Substitutions in a minibinder and their effects at the interface

The target is the Activator of Hsp90 ATPase homologue 1/2-like C-terminal domain-containing protein.

Target sequence: MEQGTIERDIHVNASPEVVFEVVSQPEHMREWWPDDARFESVAGAPGELVWRDADTGETKTVALAVVEVDPPKRFSFRWCFTEPDRSGQALFVTFDLMPSGGGTLIRMTETGFRELGWEVAVLEEQYRDHENGWNHYMPRLGEYVARLVATP

Starting binder sequence: SVEALIAWMRRFPDSLEARVQLIEYTAETREEAERLFDVFIEITKEQLEKNPDLIASPSMKRVIEGLERYLEVKGPLPKLAEFARRLAEARRRR

Predicted starting complex, target first:
């Protein structure tokens, strides 16, 4: 956690325009990441993401605020907002899409861990949890894009 | 913006949990917080009328906890404080 940033790159064989829709639109996002997503993909729009535990049926809901919508290059949002006494603190996720070899290089970054103001042990746990999550979901993003472009 | 959040709350009236967090993030003044929580109360009451079992849900538990935390840290908003007490009491009866 020394750097306070998570970065993950994947390459997909789809145009940046297709990938942009996949990372920015709730209906696509539900296919690779949260079980439900409710927001308009417009700068400044609030929203939520929902995950459901398949075994217990319990849900985890996270508030989201869309920051940048720059098709086909970038989609970003804030989420995981802190307690009231640290108002305005949140993690910041960016998807950067770069043309690469006839497809797209997708770079996900998440920043803001250091700014949350939590105890070091708590921050390290949250950072690791988010690393594990991205390690799980970034491959699913790639798989979904592959399925999407293979379907007539 | 306050107006964008009001529109979102009305468009997605069953998205209970995220509202408290988004109000905290969005409101810069007490007056803005009061405006947003007035809408929140209105919509939450409407949802509970449509589906009374929501009071017992894990989502409602987290809403109540979020409201109590907000009032403890940011200070009392009388209407919101009364609403939070009523939610907690109704939940205990279930």
């Amino acid at each position: 956690m020394e750097q306070g940033t998570i970065e993950r790159d994947i390459h997909v064989n789809a145009s940046p325009e297709v990938v942009f829709e996949v990372v920015s639109q709730p209906e696509h996002m539900r296919e690779w990441w949260p079980d439900d997503a409710r927001f308009e993909s417009v700068a400044g729009a609030p929203g939520e993401l929902v995950w459901r535990d398949a075994d217990t049926g319990e849900t985890k809901t996270v508030a989201l605020a869309v920051v940048e919508v720059d098709p086909p290059k970038r989609f970003s949002f804030r989420w995981c907002f802190t307690e009231p006494d640290r108002s305005g603190q949140a993690l910041f996720v960016t998807f950067d899409l770069m043309p690469s070899g006839g497809g797209t290089l997708i770079r996900m970054t998440e920043t803001g861990f250091r700014e949350l103001g939590w105890e070091v042990a708590v921050l390290e746990e949250q950072y690791r949890d988010h690393e594990n999550g991205w390690n799980h979901y970034m491959p699913r993003l790639g798989e979904y894009v592959a399925r999407l472009v293979a379907t007539p | 913006s306050v107006e964008a959040l009001i529109a979102w709350m009305r468009r997605f009236p069953d998205s209970l949990e995220a509202r408290v967090q988004l109000i905290e993030y969005t409101a810069e003044t007490r007056e803005e917080a009061e405006r947003l929580f007035d809408v929140f109360i209105e919509i939450t009451k409407e949802q509970l009328e449509k589906n009374p079992d929501l009071i017992a849900s894990p989502s409602m538990k987290r809403v109540i906890e979020g409201l109590e935390r907000y009032l403890e840290v940011k200070g009392p908003l009388p209407k919101l404080a009364e609403f939070a007490r009523r939610l907690a009491e109704a939940r205990r009866r279930r």

All structures and binding effects described here were predicted by computation, not measured in a laboratory.

The first trial made K74R in the binder's fifth helix, where lysine rested against the target's loop residue P84. Predicted affinity was neither gained nor lost as a result. Arginine kept the positive charge and only grazed target P84, S87 and G88. The starting design stayed.

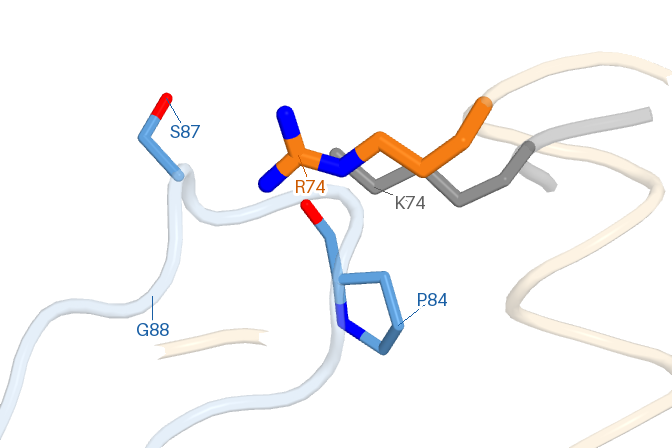
K74R near target P84, S87 and G88, with the old side chain gray, the new one orange and target residues blue. Here and below, any dashes link polar atoms that lie close in one sampled model; some don't hold up in repeat predictions, and the text doesn't count them.

Trial 2 made R62N in the same helix, replacing an arginine that brushed target T59. Think of it as a neutral substitution for predicted binding. The shorter asparagine found no lasting partner, so the original contact probably mattered little.

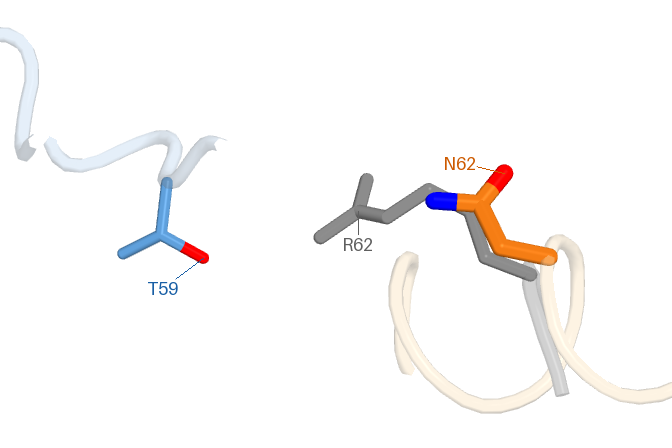
R62N with target T59.

Trial 3 combined E17L/Y25T in the second helix. E17 had hydrogen-bonded to target strand residue T61, and Y25 had lain against target A65, R78 and F81. As far as predicted binding went, the pair was detrimental. The complex could not be modelled reliably, leaving the new contacts unknown. Losing a polar group or an aromatic ring could each have hurt, but the trial did not separate them.

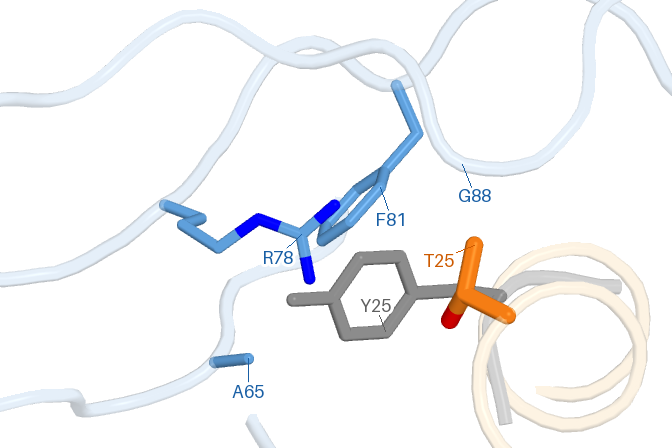
Y25T with target A65, R78, F81 and G88.

Trial 4 made S59E at a fifth-helix serine with no persistent target contact. In this binder, it did not alter predicted binding. Glutamate also stayed unengaged, which probably explains why its charge was tolerated.

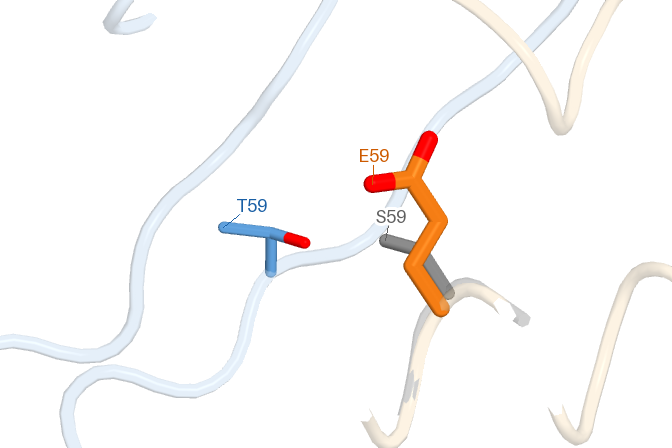
Binder substitution S59E with target T59.

Trial 5 combined E24A/K74R, where both old residues touched target P84. Relative to the starting design, the pair was predicted to favor complex formation, and it became the best design so far. A24 kept its contact, R74 hydrogen-bonded to the P84 backbone despite lying near the positive target R86, and binder Y70 also settled against P84. Since K74R alone had been neutral, the gain pointed to E24A, alone or together with it. Removing a glutamate may have eased the approach to a loop carrying the acidic target residues E83 and D85.

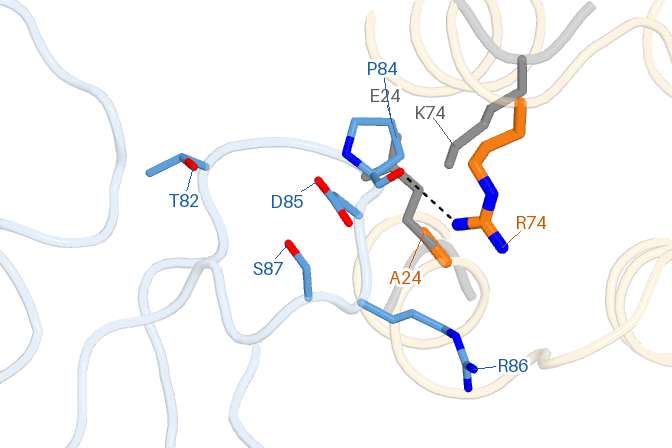
E24A/K74R with target T82, P84, D85, R86 and S87.

Trial 6 made E17S on this new background, replacing the glutamate that touched and hydrogen-bonded to target T61. As a result, predicted affinity was lost. Serine hardly reached T61, and binder R74 lost its nonpolar contact with target P84. Serine can form hydrogen bonds, but was probably too short here.

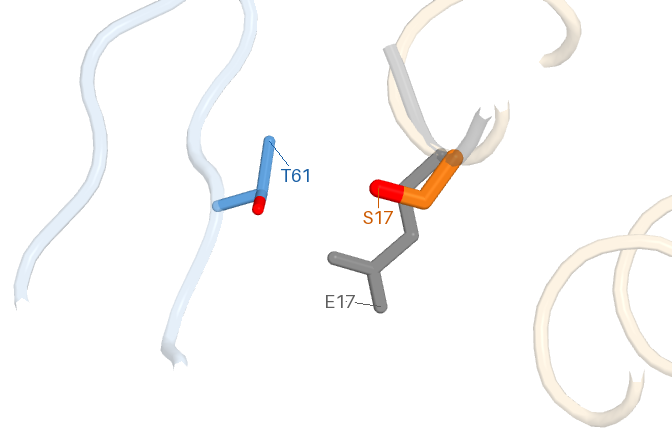
E17S with target T61.

Trial 7 made R62V, removing an arginine that now hydrogen-bonded to the backbone of target T59. Think of this as neutral for modelled binding. Valine made no stable contact, suggesting that the bond was dispensable, and the best design so far stayed.

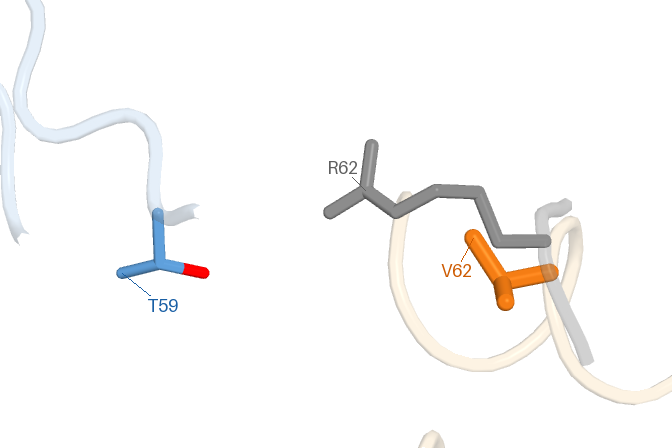
R62V with target T59.

Trial 8 made F12H in the loop after the first helix, where phenylalanine leaned on target R38. For predicted binding, the substitution was neutral and was not kept. Histidine preserved the contact, probably because either flat ring could lie against arginine. Binder Q21 also gained a hydrogen bond to the backbone of target A63.

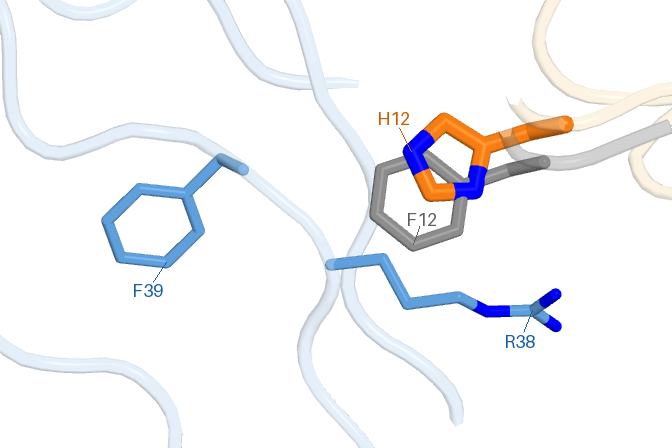
F12H with target R38 and F39.

Trial 9 made Y25M, replacing the ring that sat against target A65 and F81. In this binder, it did not alter predicted binding and was left behind. Methionine met target R78 and C80 instead, while binder V73 and R74 lost contacts with target P84. The flexible nonpolar chain may have found enough new surface to compensate.

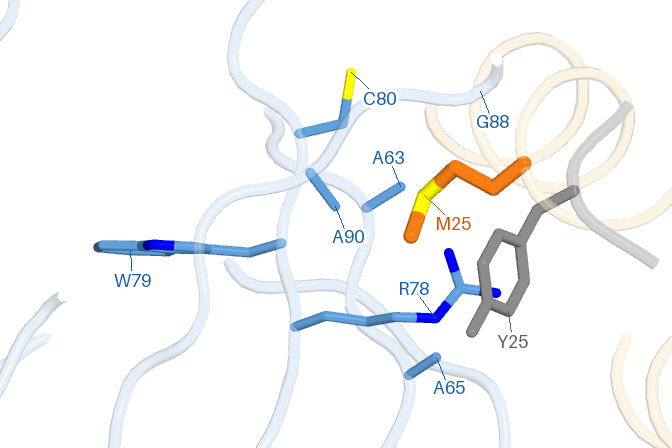
Y25M with target A63, A65, R78, W79, C80, G88 and A90.

Trial 10 made E17R, reversing the charge of the residue hydrogen-bonded to target T61. Relative to the best design so far, it was predicted to disfavor complex formation. Arginine only skimmed T61. With both short serine and long arginine faring worse, the position seemed to need glutamate's combination of reach and hydrogen-bond acceptors.

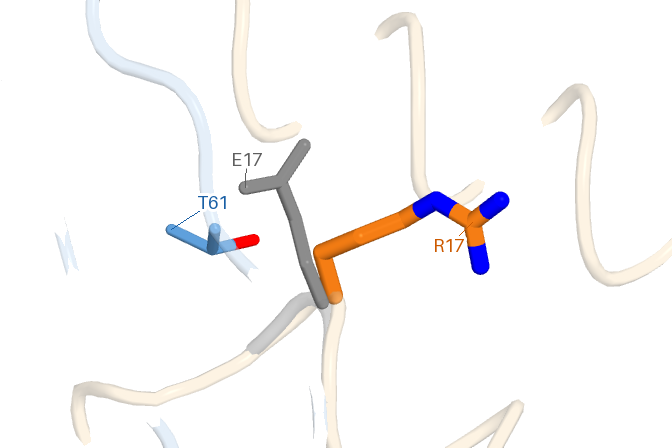
E17R with target T61.

Trial 11 combined Y25M/R62L, replacing the tyrosine against target A65 and F81 and the arginine bonded to target T59. As a result, predicted affinity fell. The binder shifted, placing M25 against target C80 and G88 and L62 marginally against target P84. Binder R69 lost its salt bridge to target E83, and binder A24 and Y70 left P84. Because Y25M alone had been neutral, leucine or the combination probably caused the decline. Simply losing R62 had been harmless before.

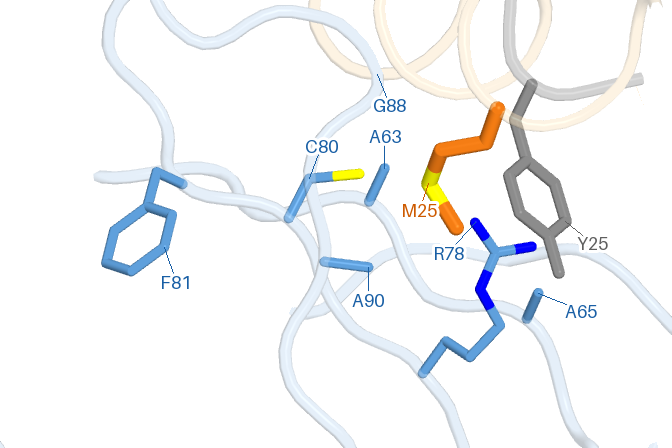
Y25M with target A63, A65, R78, C80, F81, G88 and A90.

Trial 12 made W8E in the first helix. Tryptophan had covered target P46, G47 and E48 and hydrogen-bonded to the backbone of target R38. Think of it as a predicted downgrade to binding. Glutamate retained only the P46 contact, and binder S15 lost its hydrogen bond to R38. The likely reason was that glutamate offered neither the broad ring nor its NH donor, and brought negative charge toward E48.

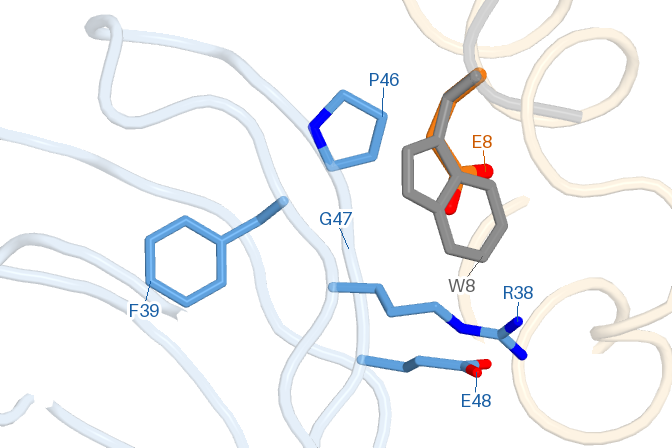
W8E with target R38, F39, P46, G47 and E48.

Trial 13 made L5F, where a first-helix leucine touched target P46. As far as modelled binding went, it was detrimental. Phenylalanine still touched P46, and binder W8 even gained a hydrogen bond to that residue's backbone. The contacts did not explain the loss.

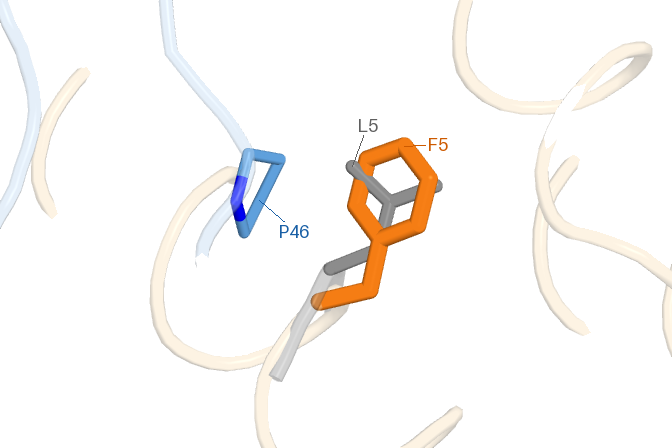
L5F with target P46.

Trial 14 made R19Q at a second-helix arginine with no sustained target contact. In this binder, it greatly boosted predicted binding, and E24A/K74R/R19Q became the best design so far. Glutamine did not engage the target either. Elsewhere, binder W8 hydrogen-bonded to the backbone of target P46 and binder Q21 to the backbones of target T61 and A63, while binder A18 left A63. The effect was presumably indirect, perhaps through how the helices settled. The P46 and A63 bonds had each appeared earlier without a gain, so the contacts did not fully explain this one.

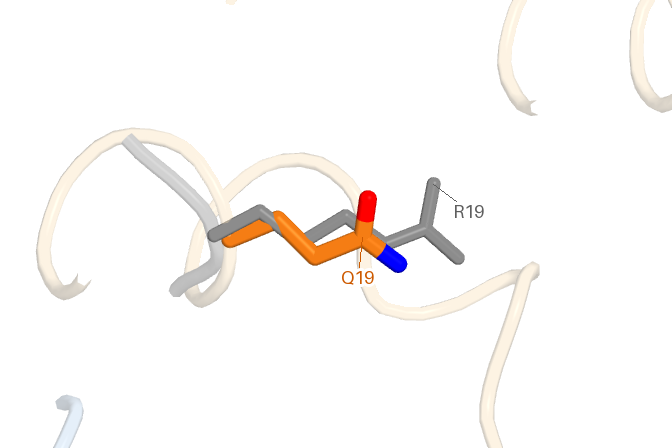
R19Q, with no target residue close enough to be drawn.

Trial 15 made A18V, enlarging a second-helix alanine that lay against target E48. Relative to the best design so far, it was predicted to disfavor complex formation. Valine touched target E48, T61 and A63, but binder E17 and Q21 lost interactions with T61, and binder W8 lost its bond to target P46. The branched side chain probably crowded the interface, gaining contact at its neighbors' expense.

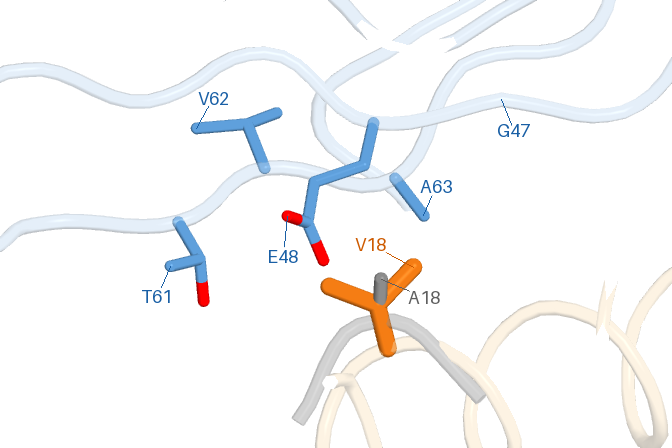
A18V with target G47, E48, T61, V62 and A63.

Trial 16 made R62M, where arginine now hydrogen-bonded to both the backbone and side chain of target T59. Predicted affinity was neither gained nor lost, and the substitution was not kept. Methionine formed no lasting contact, again suggesting that the bonds to T59 added little.

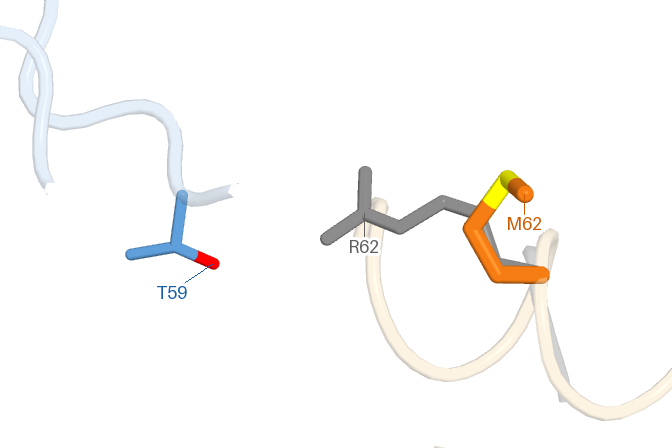
R62M with target T59.

Trial 17 made S15D in the loop before the second helix, where serine hydrogen-bonded to target R38 and E48. Think of it as a large downgrade to predicted binding. Aspartate hydrogen-bonded to target T61 instead and pressed its negative charge close to E48, while binder W8, E17 and R62 each lost an interaction. Serine's hydroxyl can both donate and accept hydrogen bonds, so replacing it with a carboxylate probably turned an attraction to E48 into repulsion.

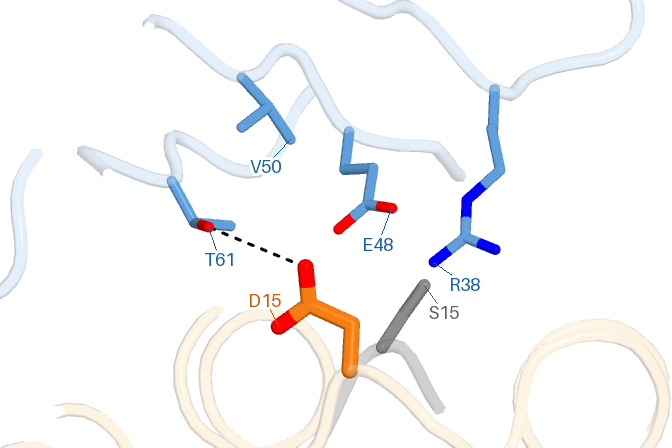
S15D with target R38, E48, V50 and T61.

The best design overall came from trial 14 and carried R19Q/E24A/K74R. It was predicted to bind far better than the starting design, with a confidently modelled interface.

Final binder sequence: SVEALIAWMRRFPDSLEAQVQLIAYTAETREEAERLFDVFIEITKEQLEKNPDLIASPSMKRVIEGLERYLEVRGPLPKLAEFARRLAEARRRR

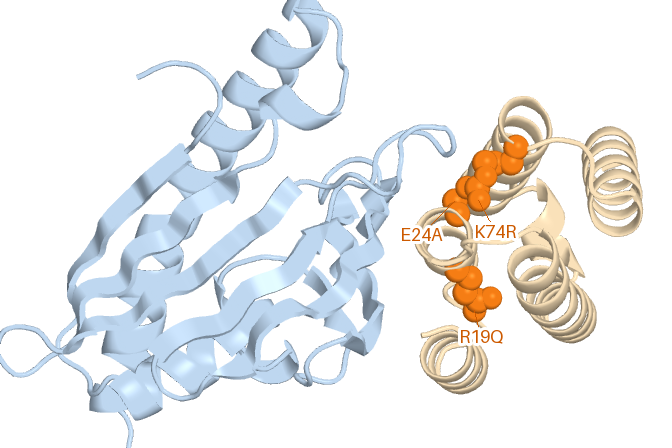
The final complex, with the target pale blue, the binder pale orange and side chains that differ from the start as orange spheres.

Against target R38 and P46 through E48, the predictions favored a broad tryptophan at binder position 8, leucine over phenylalanine at 5, a small hydroxyl at 15 and alanine over valine at 18. Either phenylalanine or histidine served at 12. Along the target strand bearing T61 and A63, they favored glutamate at 17, with binder Q21 bonding to the backbone and, indirectly, glutamine over arginine at 19. Binder position 25 accepted tyrosine or methionine, and the target's P84 loop suited alanine at 24 paired with arginine at 74. Salt bridges from binder R11, D14 and R69 to target E40, R38 and E83 completed the interface, though those binder residues were never varied. Binder positions 59 and 62 tolerated single substitutions. The predictions argued against acidic side chains facing target E48, extra bulk at 5 or 18, loss of the glutamate at 17, and methionine at 25 combined with leucine at 62.